# Mutating a nanobody against a Vibrio DUF3316 protein

The target was a DUF3316 domain-containing protein from Vibrio.

Target sequence: MKKALAMITMMVVSGSVLAATQTKKSEKTIQTEVFNSEQKAQQAGFKIIHDLRELSSEELSFKLGVVEPMIVPDSVKINNSELKVESISVEPDKTSYRGLVNVDYQYDIKDQND

Starting nanobody, numbered sequentially rather than by an antibody scheme: DVQLVESGGGLVQPGGSLRLSCAASGRTSGVKTIGWFRQAPGKEREFIGAIVPSLNLIYYALSEKGRFTISRDNSKNTLYLQMNSLRPEDTAVYYCAAALEAEASEPEEFDYWGQGTLVTVSS

In silico complex, binder last:
């Protein structure tokens, strides 16, 4: 379990009150379908990663399950990803494979009084 | 154009750990994959894992069982290979390599190679 690291960012705008924000960091594991080939599982994992990179911040928020009423718009982003292929032995003579995509991501929230 | 220098190899006891470093320099803007290989005596080069720097994506050889971890220090342009629970069969020359194609894993896909660093696991 990854500890949440909060970073407070203070911005000064001429003639405006300073607004505090916090950066929240989290992770999610996304699984591919099951394949009879390690290479297909790996390629499916690469596809997930490429598709995630094409998503807008709002689409990423939905995909990653971010539910934050004070979220800073367009602040969701992926920091790192890691792809592993796991084997699944359902029967003695058959091995199936699945990609595991671990995604480290972050977003900012407006710090109101918490 | 691209220079890769491995370091951190040496003699280690079975069950021990070792961290290898790969420093990349030169014309690295075209590099899409940086990876680790090893070559044991009498064997072909074996892919261990790699990073696609533009995606901050780390991936491993299909045979890798989780004893090895790849990481990067962005401030130092350095790729690391953390090797844990080392066994005598991990004895090999370890190479850092760079590819102009993303998501490379076959030796033929890598265009630049370091000199290698020897790791010996022996009781």
């Amino acid at each position: 379990m990854k500890k949440a690291l909060a970073m407070i960012t203070m911005m000064v705008v001429s003639g405006s009150v300073l607004a505090a924000t916090q950066t929240k960091k989290s992770e999610k594991t996304i699984q591919t379908e099951v394949f009879n080939s390690e290479q297909k599982a790996q390629q499916a994992g690469f596809k997930i990663i490429h598709d995630l990179r094409e998503l807008s911040s709002e689409e990423l928020s939905f995909k990653l399950g971010v539910v934050e009423p004070m979220i800073v718009p367009d602040s969701v982003k992926i920091n790192n990803s890691e792809l592993k292929v796991e084997s699944i032995s359902v029967e003695p003579d058959k091995t199936s494979y699945r990609g595991l995509v671990n995604v480290d991501y972050q977003y900012d929230i407006k710090d109101q009084n918490d | 154009d691209v220079q890769l220098v491995e370091s951190g190899g040496g003699l280690v006891q079975p069950g021990g750990s070792l961290r290898l470093s790969c420093a990349a320099s030169g014309r690295t803007s075209g590099v899409k994959t940086i990876g680790w290989f090893r070559q044991a005596p009498g064997k072909e080069r074996e892919f261990i894992g790699a990073i696609v720097p533009s995606l901050n994506l780390i991936y491993y050889a299909l045979s890798e069982k989780g004893r090895f971890t790849i990481s990067r220090d962005n401030s130092k342009n350095t790729l690391y290979l953390q090797m844990n629970s080392l066994r005598p069969e991990d004895t090999a020359v370890y190479y850092c390599a760079a590819a102009l194609e993303a998501e490379a894993s076959e030796p033929e896909e890598f265009d630049y190679w370091g000199q290698g660093t020897l790791v010996t696991v022996s009781s």

All structures and changes in binding described here were computed, not measured.

## Step 1: L57D

Leu57, in the binder's CDR2, lay against target Phe46 and Ile49 on a helix and Ser81 on a neighbouring strand. Relative to the starting design, which was the first baseline, L57D greatly weakened the predicted association.

The variant could not be placed reliably on the target. Most likely a carboxylate was too costly to desolvate beside two hydrophobic side chains, and the mutation was dropped.

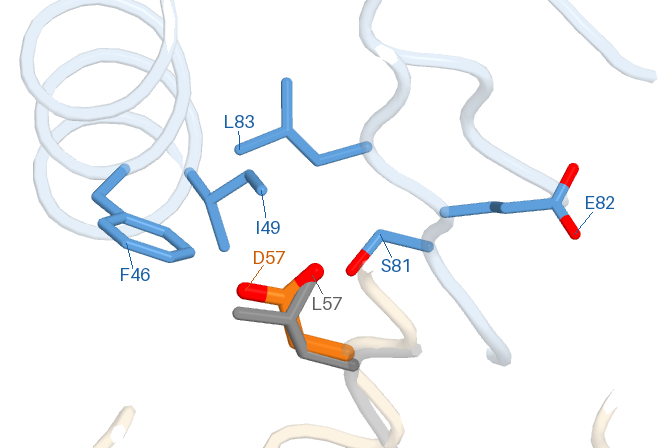
L57D laid onto the earlier pose, with the old side chain in gray, the new one in orange, and target Phe46, Ile49, Ser81, Glu82 and Leu83 in blue. The close-ups each come from a single predicted structure, whose polar contacts are dashed; a bond that most other predictions lack is treated as absent in the text.

## Step 2: L57F/S105T

The same leucine became phenylalanine, while binder Ser105, a CDR3 residue with no lasting target contact, became threonine. Predicted affinity improved over the baseline, and both mutations were carried forward.

Phe57 kept the leucine's partners and also reached target Glu82 and Leu83, while Thr105 remained uninvolved. The ring probably filled the space between helix and strand more completely, although this step did not separate the two mutations.

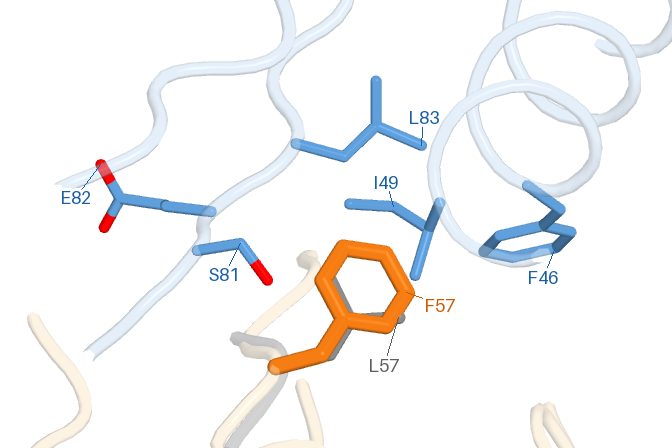
L57F among target Phe46, Ile49, Ser81, Glu82 and Leu83.

## Step 3: E103K

Binder Glu103, in CDR3, rested against target Phe46 and His50 and hydrogen-bonded to the histidine. Carrying E103K, the modelled complex appeared less stable than the baseline.

Lys103 still touched Phe46 but lost His50 altogether. Its methylenes could apparently stand in for those of glutamate, whereas its ammonium group could not accept a hydrogen bond as a carboxylate can. Glutamate stayed.

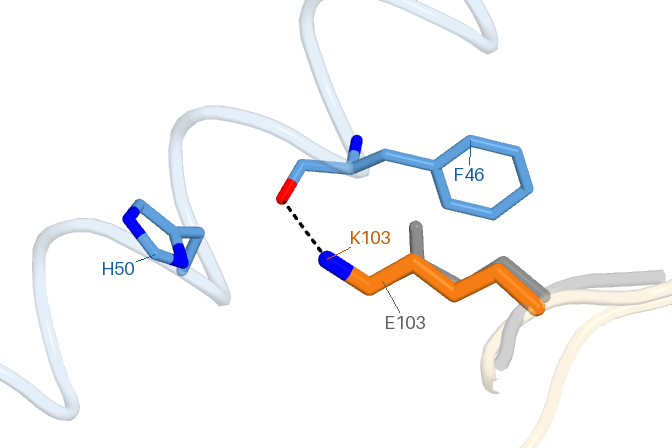
E103K beside target Phe46 and His50.

## Step 4: L55T/Y59M

In CDR2, Leu55 leaned on target Arg53, and Tyr59 on target Phe46. Relative to the baseline, L55T/Y59M sharply weakened the computed association and was discarded.

No dependable binding mode emerged. Threonine offers less nonpolar surface than leucine, and methionine gives up the aromatic ring, so either change could have contributed.

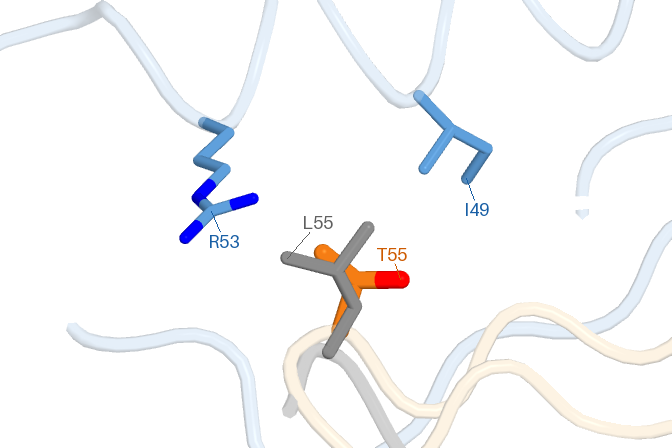
L55T superposed on the earlier pose, near target Ile49 and Arg53.

## Step 5: F57W/E103Y

Binder Phe57 spanned the target's helix and strand, while binder Glu103 met Phe46 and His50 on that helix. With tryptophan and tyrosine in their places, predicted affinity fell far below the baseline.

The variant's position on the target was uncertain, and neither mutation was kept. Two larger side chains may have crowded the region around target Phe46, but there were no reliable contacts to confirm this.

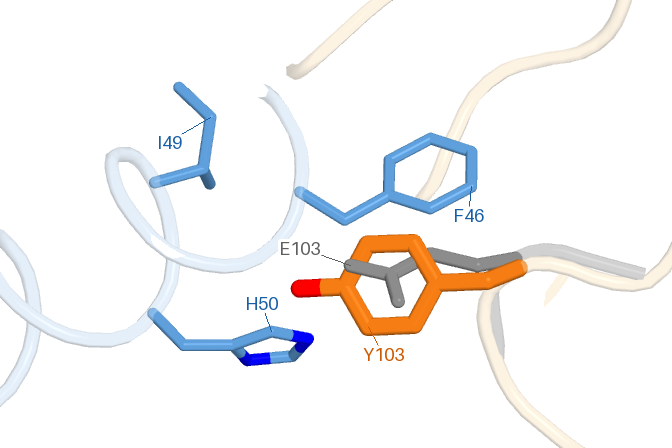
E103Y laid onto the earlier pose, with target Phe46, Ile49 and His50.

## Step 6: E103D/T105F

Binder Glu103, the partner of target Phe46 and His50, was shortened by one methylene, and binder Thr105, which had no regular partner, became phenylalanine. The modelled complex appeared much less stable than the baseline, which was retained.

Asp103 preserved the hydrogen bond to His50 but lost the packing against both rings, and Phe105 made no persistent contact. This suggested that glutamate's length mattered as well as its charge, though Phe105 might also have disturbed the loop.

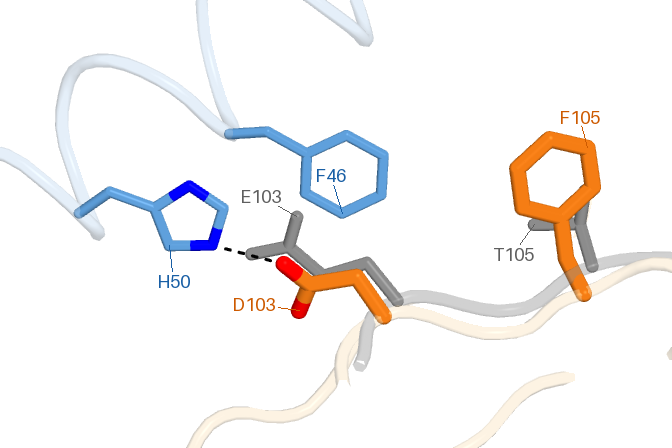
E103D/T105F with target Phe46 and His50.

## Step 7: F57M

Methionine replaced binder Phe57, which touched target Phe46, Ile49 and Ser81 through Leu83. Relative to the baseline, F57M weakened the predicted association.

Met57 held the two helix residues but lost the ring's packing along the strand. Binder Tyr59 gained a contact with target Leu83, and binder Tyr60 a main-chain hydrogen bond to it, but these apparently did not compensate. A flexible chain probably filled the site less well than a flat ring, and Phe57 remained.

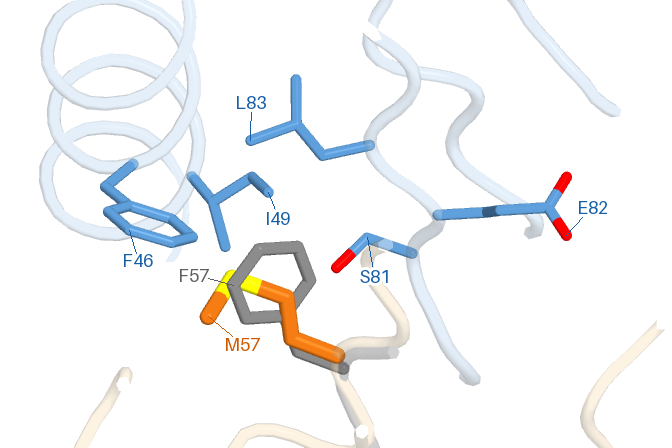
F57M against target Phe46, Ile49, Ser81, Glu82 and Leu83.

## Step 8: F57S/Y59F

This step removed the binder's Phe57 ring from between the target's helix and strand, and took the hydroxyl off binder Tyr59, beside target Phe46. Computed affinity was greatly diminished versus the baseline, and the pair was set aside.

Ser57 touched target Ile49 and hydrogen-bonded to Ser81. Phe59 added target Leu83 to its Phe46 contact, and binder Leu55 reached Ile49. The likeliest reading was that these gains could not repay the loss of a large hydrophobic side chain, although Y59F was never tested alone.

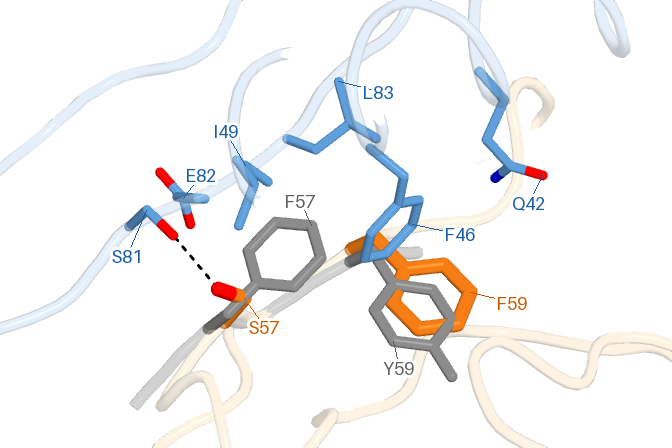
F57S/Y59F with target Gln42, Phe46, Ile49, Ser81, Glu82 and Leu83.

## Step 9: L55F/E108S

Binder Leu55 touched only target Arg53, and Glu108, in CDR3, made no consistent contact. Carrying L55F/E108S, the modelled complex appeared more stable, and this variant became the baseline.

Phe55 stayed against Arg53 and extended to target Ile49 and Ile78, giving the binder another ring that bridged helix and strand. That added hydrophobic burial was a plausible cause. Ser108 found no partner, but an indirect benefit from removing the charge could not be excluded.

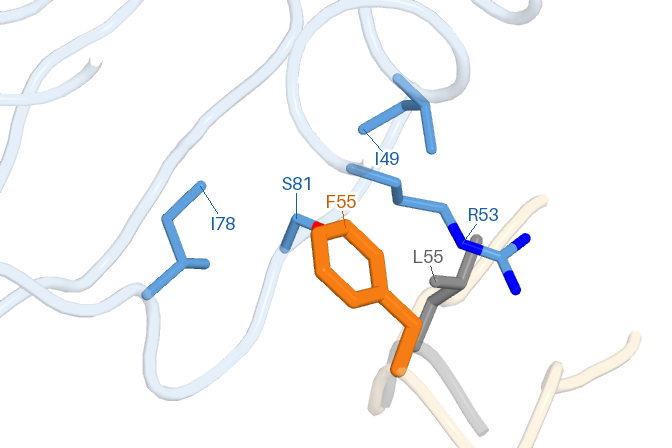
L55F among target Ile49, Arg53, Ile78 and Ser81.

## Step 10: F57Y

A hydroxyl was added to binder Phe57, in its site lined by target Phe46, Ile49 and Ser81 through Leu83. Relative to the baseline, F57Y severely weakened the predicted association and was not kept.

Tyr57 lost target Glu82 and Leu83, and the disturbance spread. Binder Phe55 parted from target Ile49, binder Glu103 no longer rested on target His50, and a backbone hydrogen bond between binder Tyr60 and target Gln42 disappeared. The site seemingly could not accommodate a polar tip on the ring without shifting the interface.

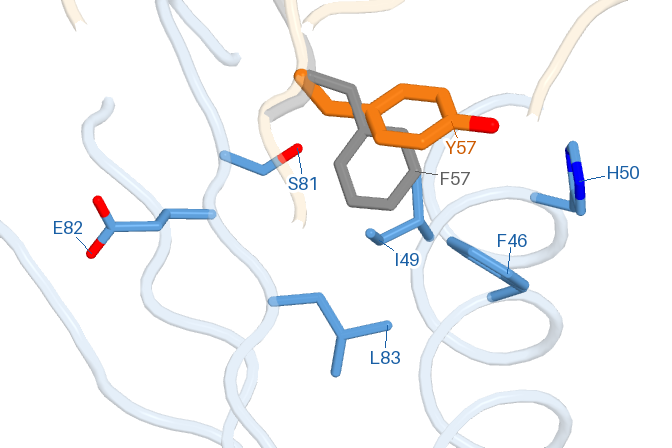
F57Y with target Phe46, Ile49, His50, Ser81, Glu82 and Leu83.

## Step 11: F55T/F57M

Both bridging rings of the binder were replaced: Phe55, against target Ile49, Arg53 and Ile78, and Phe57, which reached from target Phe46 to Leu83. Predicted affinity dropped steeply, so the baseline stood.

Thr55 retained only Arg53, now with a backbone hydrogen bond, and Met57 only Phe46 and Ile49. Binder Tyr60 and Glu103 lost the same contacts as in step 10. F57M had already been unfavorable alone, and shrinking residue 55 probably added to the cost.

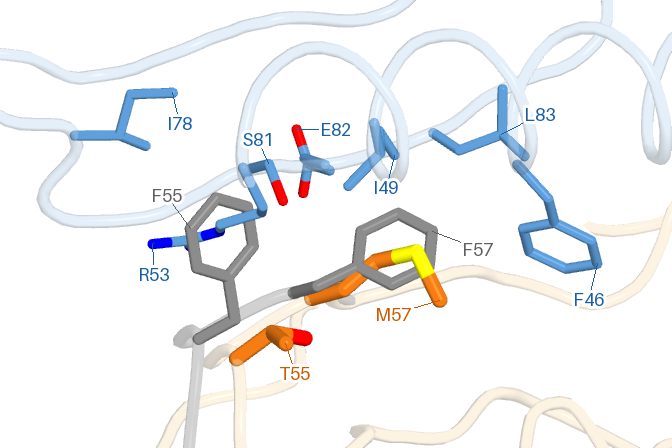
F55T/F57M with target Phe46, Ile49, Arg53, Ile78, Ser81, Glu82 and Leu83.

## Step 12: N56V/Y59D

Binder Asn56 hydrogen-bonded to the backbone of target Asn79, touched Asn80 and paired its main chain with that of Ser81. Binder Tyr59 lay against target Phe46. With N56V/Y59D, the complex was predicted to be far less stable than the baseline.

No convincing arrangement was found, and both mutations were dropped. Valine cannot make side-chain hydrogen bonds, and aspartate would put a charge beside Phe46, so either could have been responsible.

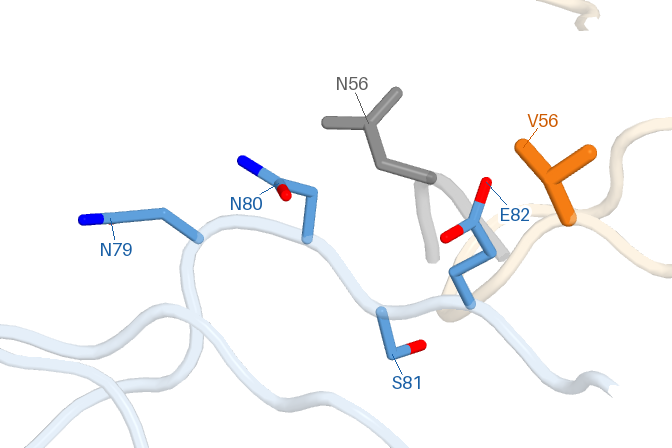
N56V overlaid on the earlier pose, alongside target Asn79, Asn80, Ser81 and Glu82.

## Step 13: F55D/Y59W

Aspartate replaced binder Phe55 next to target Ile49, Arg53 and Ile78, and tryptophan replaced binder Tyr59 next to target Phe46. Relative to the baseline, the pair greatly weakened the computed association and was rejected.

The nanobody adopted a different pose. Asp55 formed a salt bridge with target Lys47 and a backbone hydrogen bond with His50, but sat near the like charge of Asp51. Trp59 touched and hydrogen-bonded to target Gln43. These largely polar contacts were presumably a poor exchange for the original hydrophobic fit.

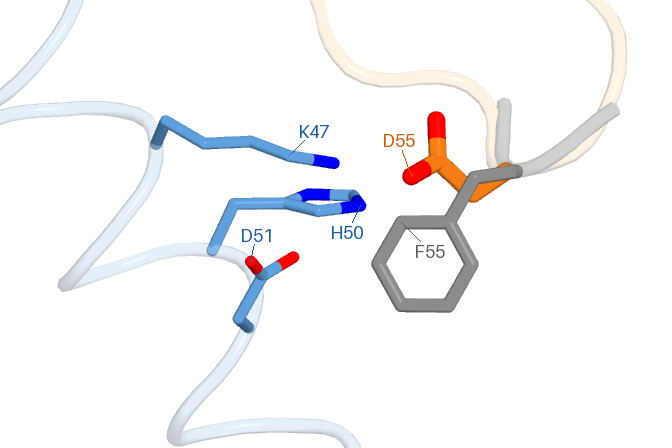
F55D with the old binder laid onto the new pose, near target Lys47, His50 and Asp51.

## Step 14: F57V

Binder Phe57, in contact with both the helix and the strand of the target, became valine. Expected affinity was much diminished versus the baseline, and phenylalanine stayed.

Val57 reached only target Ile49, and binder Phe55 lost its own contact with that residue. Hydrophobicity alone seemed insufficient here, since a short, branched side chain could not span the site.

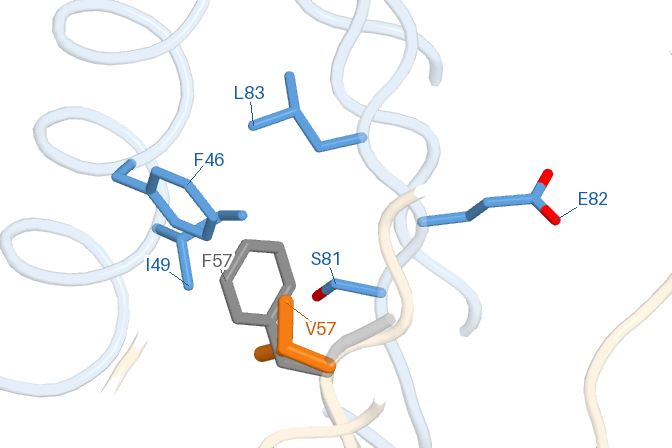
F57V facing target Phe46, Ile49, Ser81, Glu82 and Leu83.

## Step 15: F55V/Y59P

Binder Phe55 covered target Ile49, Arg53 and Ile78, while binder Tyr59 flanked target Phe46. Carrying F55V/Y59P, the modelled complex appeared far less stable, leaving the baseline unchanged.

The variant had no well-defined placement. Besides the loss of two rings, proline may have distorted the main chain next to binder Ile58, which paired with target Ser81 and Leu83.

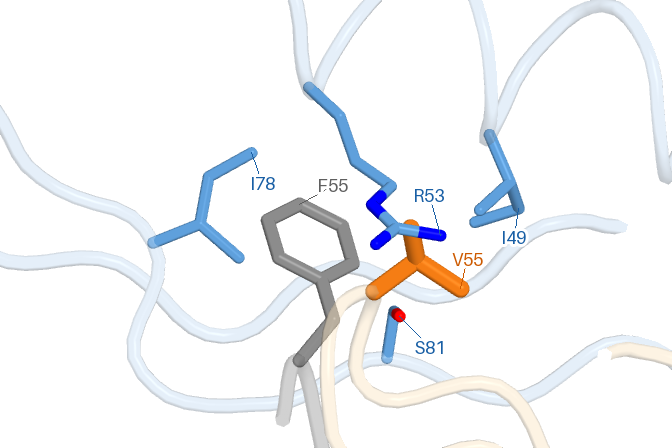
F55V superposed on the earlier pose, with target Ile49, Arg53, Ile78 and Ser81.

## Step 16: A102E

Ala102, in the binder's CDR3, had no sustained contact with the target. Relative to the baseline, A102E strengthened the predicted association and was carried forward.

Glu102 formed a salt bridge with target Arg53. As this was the only mutation, the gain belonged to it, most likely because the longer, acidic side chain reached a positive charge without giving up an existing contact.

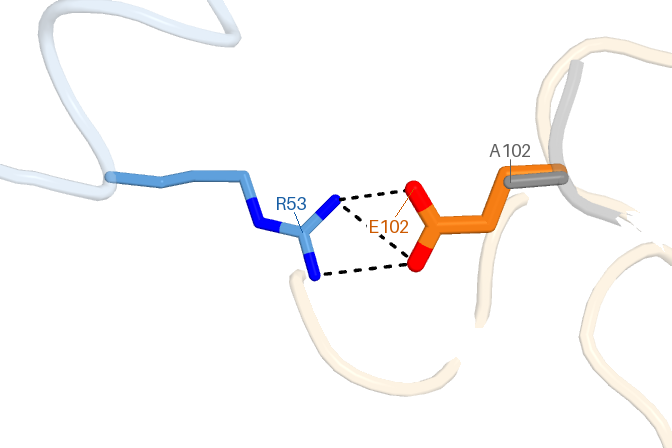
A102E beside target Arg53.

## Step 17: F55L/F57L

Binder Phe55 and Phe57, which shared target Ile49 and reached Ile78 and Leu83 respectively, reverted to leucine. Predicted affinity fell far below the baseline, and the reversions were discarded.

Leu55 touched only target Arg53, Leu57 lost target Leu83, and binder Ser54 lost a hydrogen bond to Arg53. Because Thr105 and Ser108 were still present, this step showed that the phenylalanines mattered as a pair, probably through their greater reach.

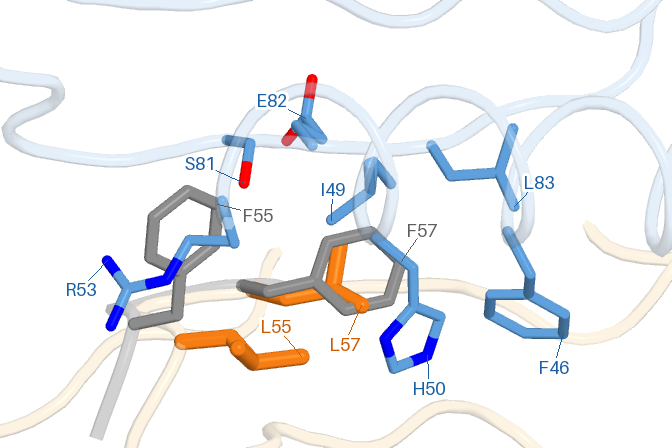
F55L/F57L with target Phe46, Ile49, His50, Arg53, Ser81, Glu82 and Leu83.

## The final design and what the target favored

The best design came from step 16 and carried L55F/L57F/A102E/S105T/E108S. It was predicted to bind far better than the starting nanobody, through a confidently modelled interface.

Final sequence: DVQLVESGGGLVQPGGSLRLSCAASGRTSGVKTIGWFRQAPGKEREFIGAIVPSFNFIYYALSEKGRFTISRDNSKNTLYLQMNSLRPEDTAVYYCAAALEEEATEPSEFDYWGQGTLVTVSS

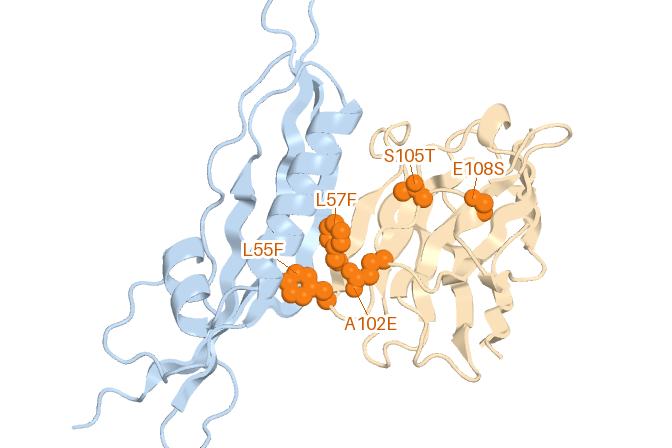
The whole final complex, with the target in pale blue, the binder in pale orange and the side chains that differ from the start as orange spheres.

The predictions favored a CDR2 that paired with the target's strand through Asn56 and Ile58, and laid phenylalanines at 55 and 57 across the hydrophobic surface of target Phe46, Ile49, Ile78 and Leu83. Binder position 57 was demanding: methionine and valine covered too little, and tyrosine and aspartate fared very poorly.

Around that core, they favored glutamates at binder positions 102 and 103, facing target Arg53 and His50. Binder Tyr59 lay against target Phe46 and, like Asn56, was changed only alongside other residues, so its own requirements remained open. The untested framework extended the interface, with Tyr60 against target Glu82 and Lys84, Leu62 against target Glu38, Gln39, Gln42 and Val85, and Lys65 in a salt bridge with target Glu38.

On these predictions, the things to avoid were small or charged residues in the hydrophobic core, a hydroxyl on the ring at 57 and a lysine at 103. The favored binder kept its strand pairing, filled the space between helix and strand with plain aromatic rings, and met the target's arginine and histidine with long acidic side chains.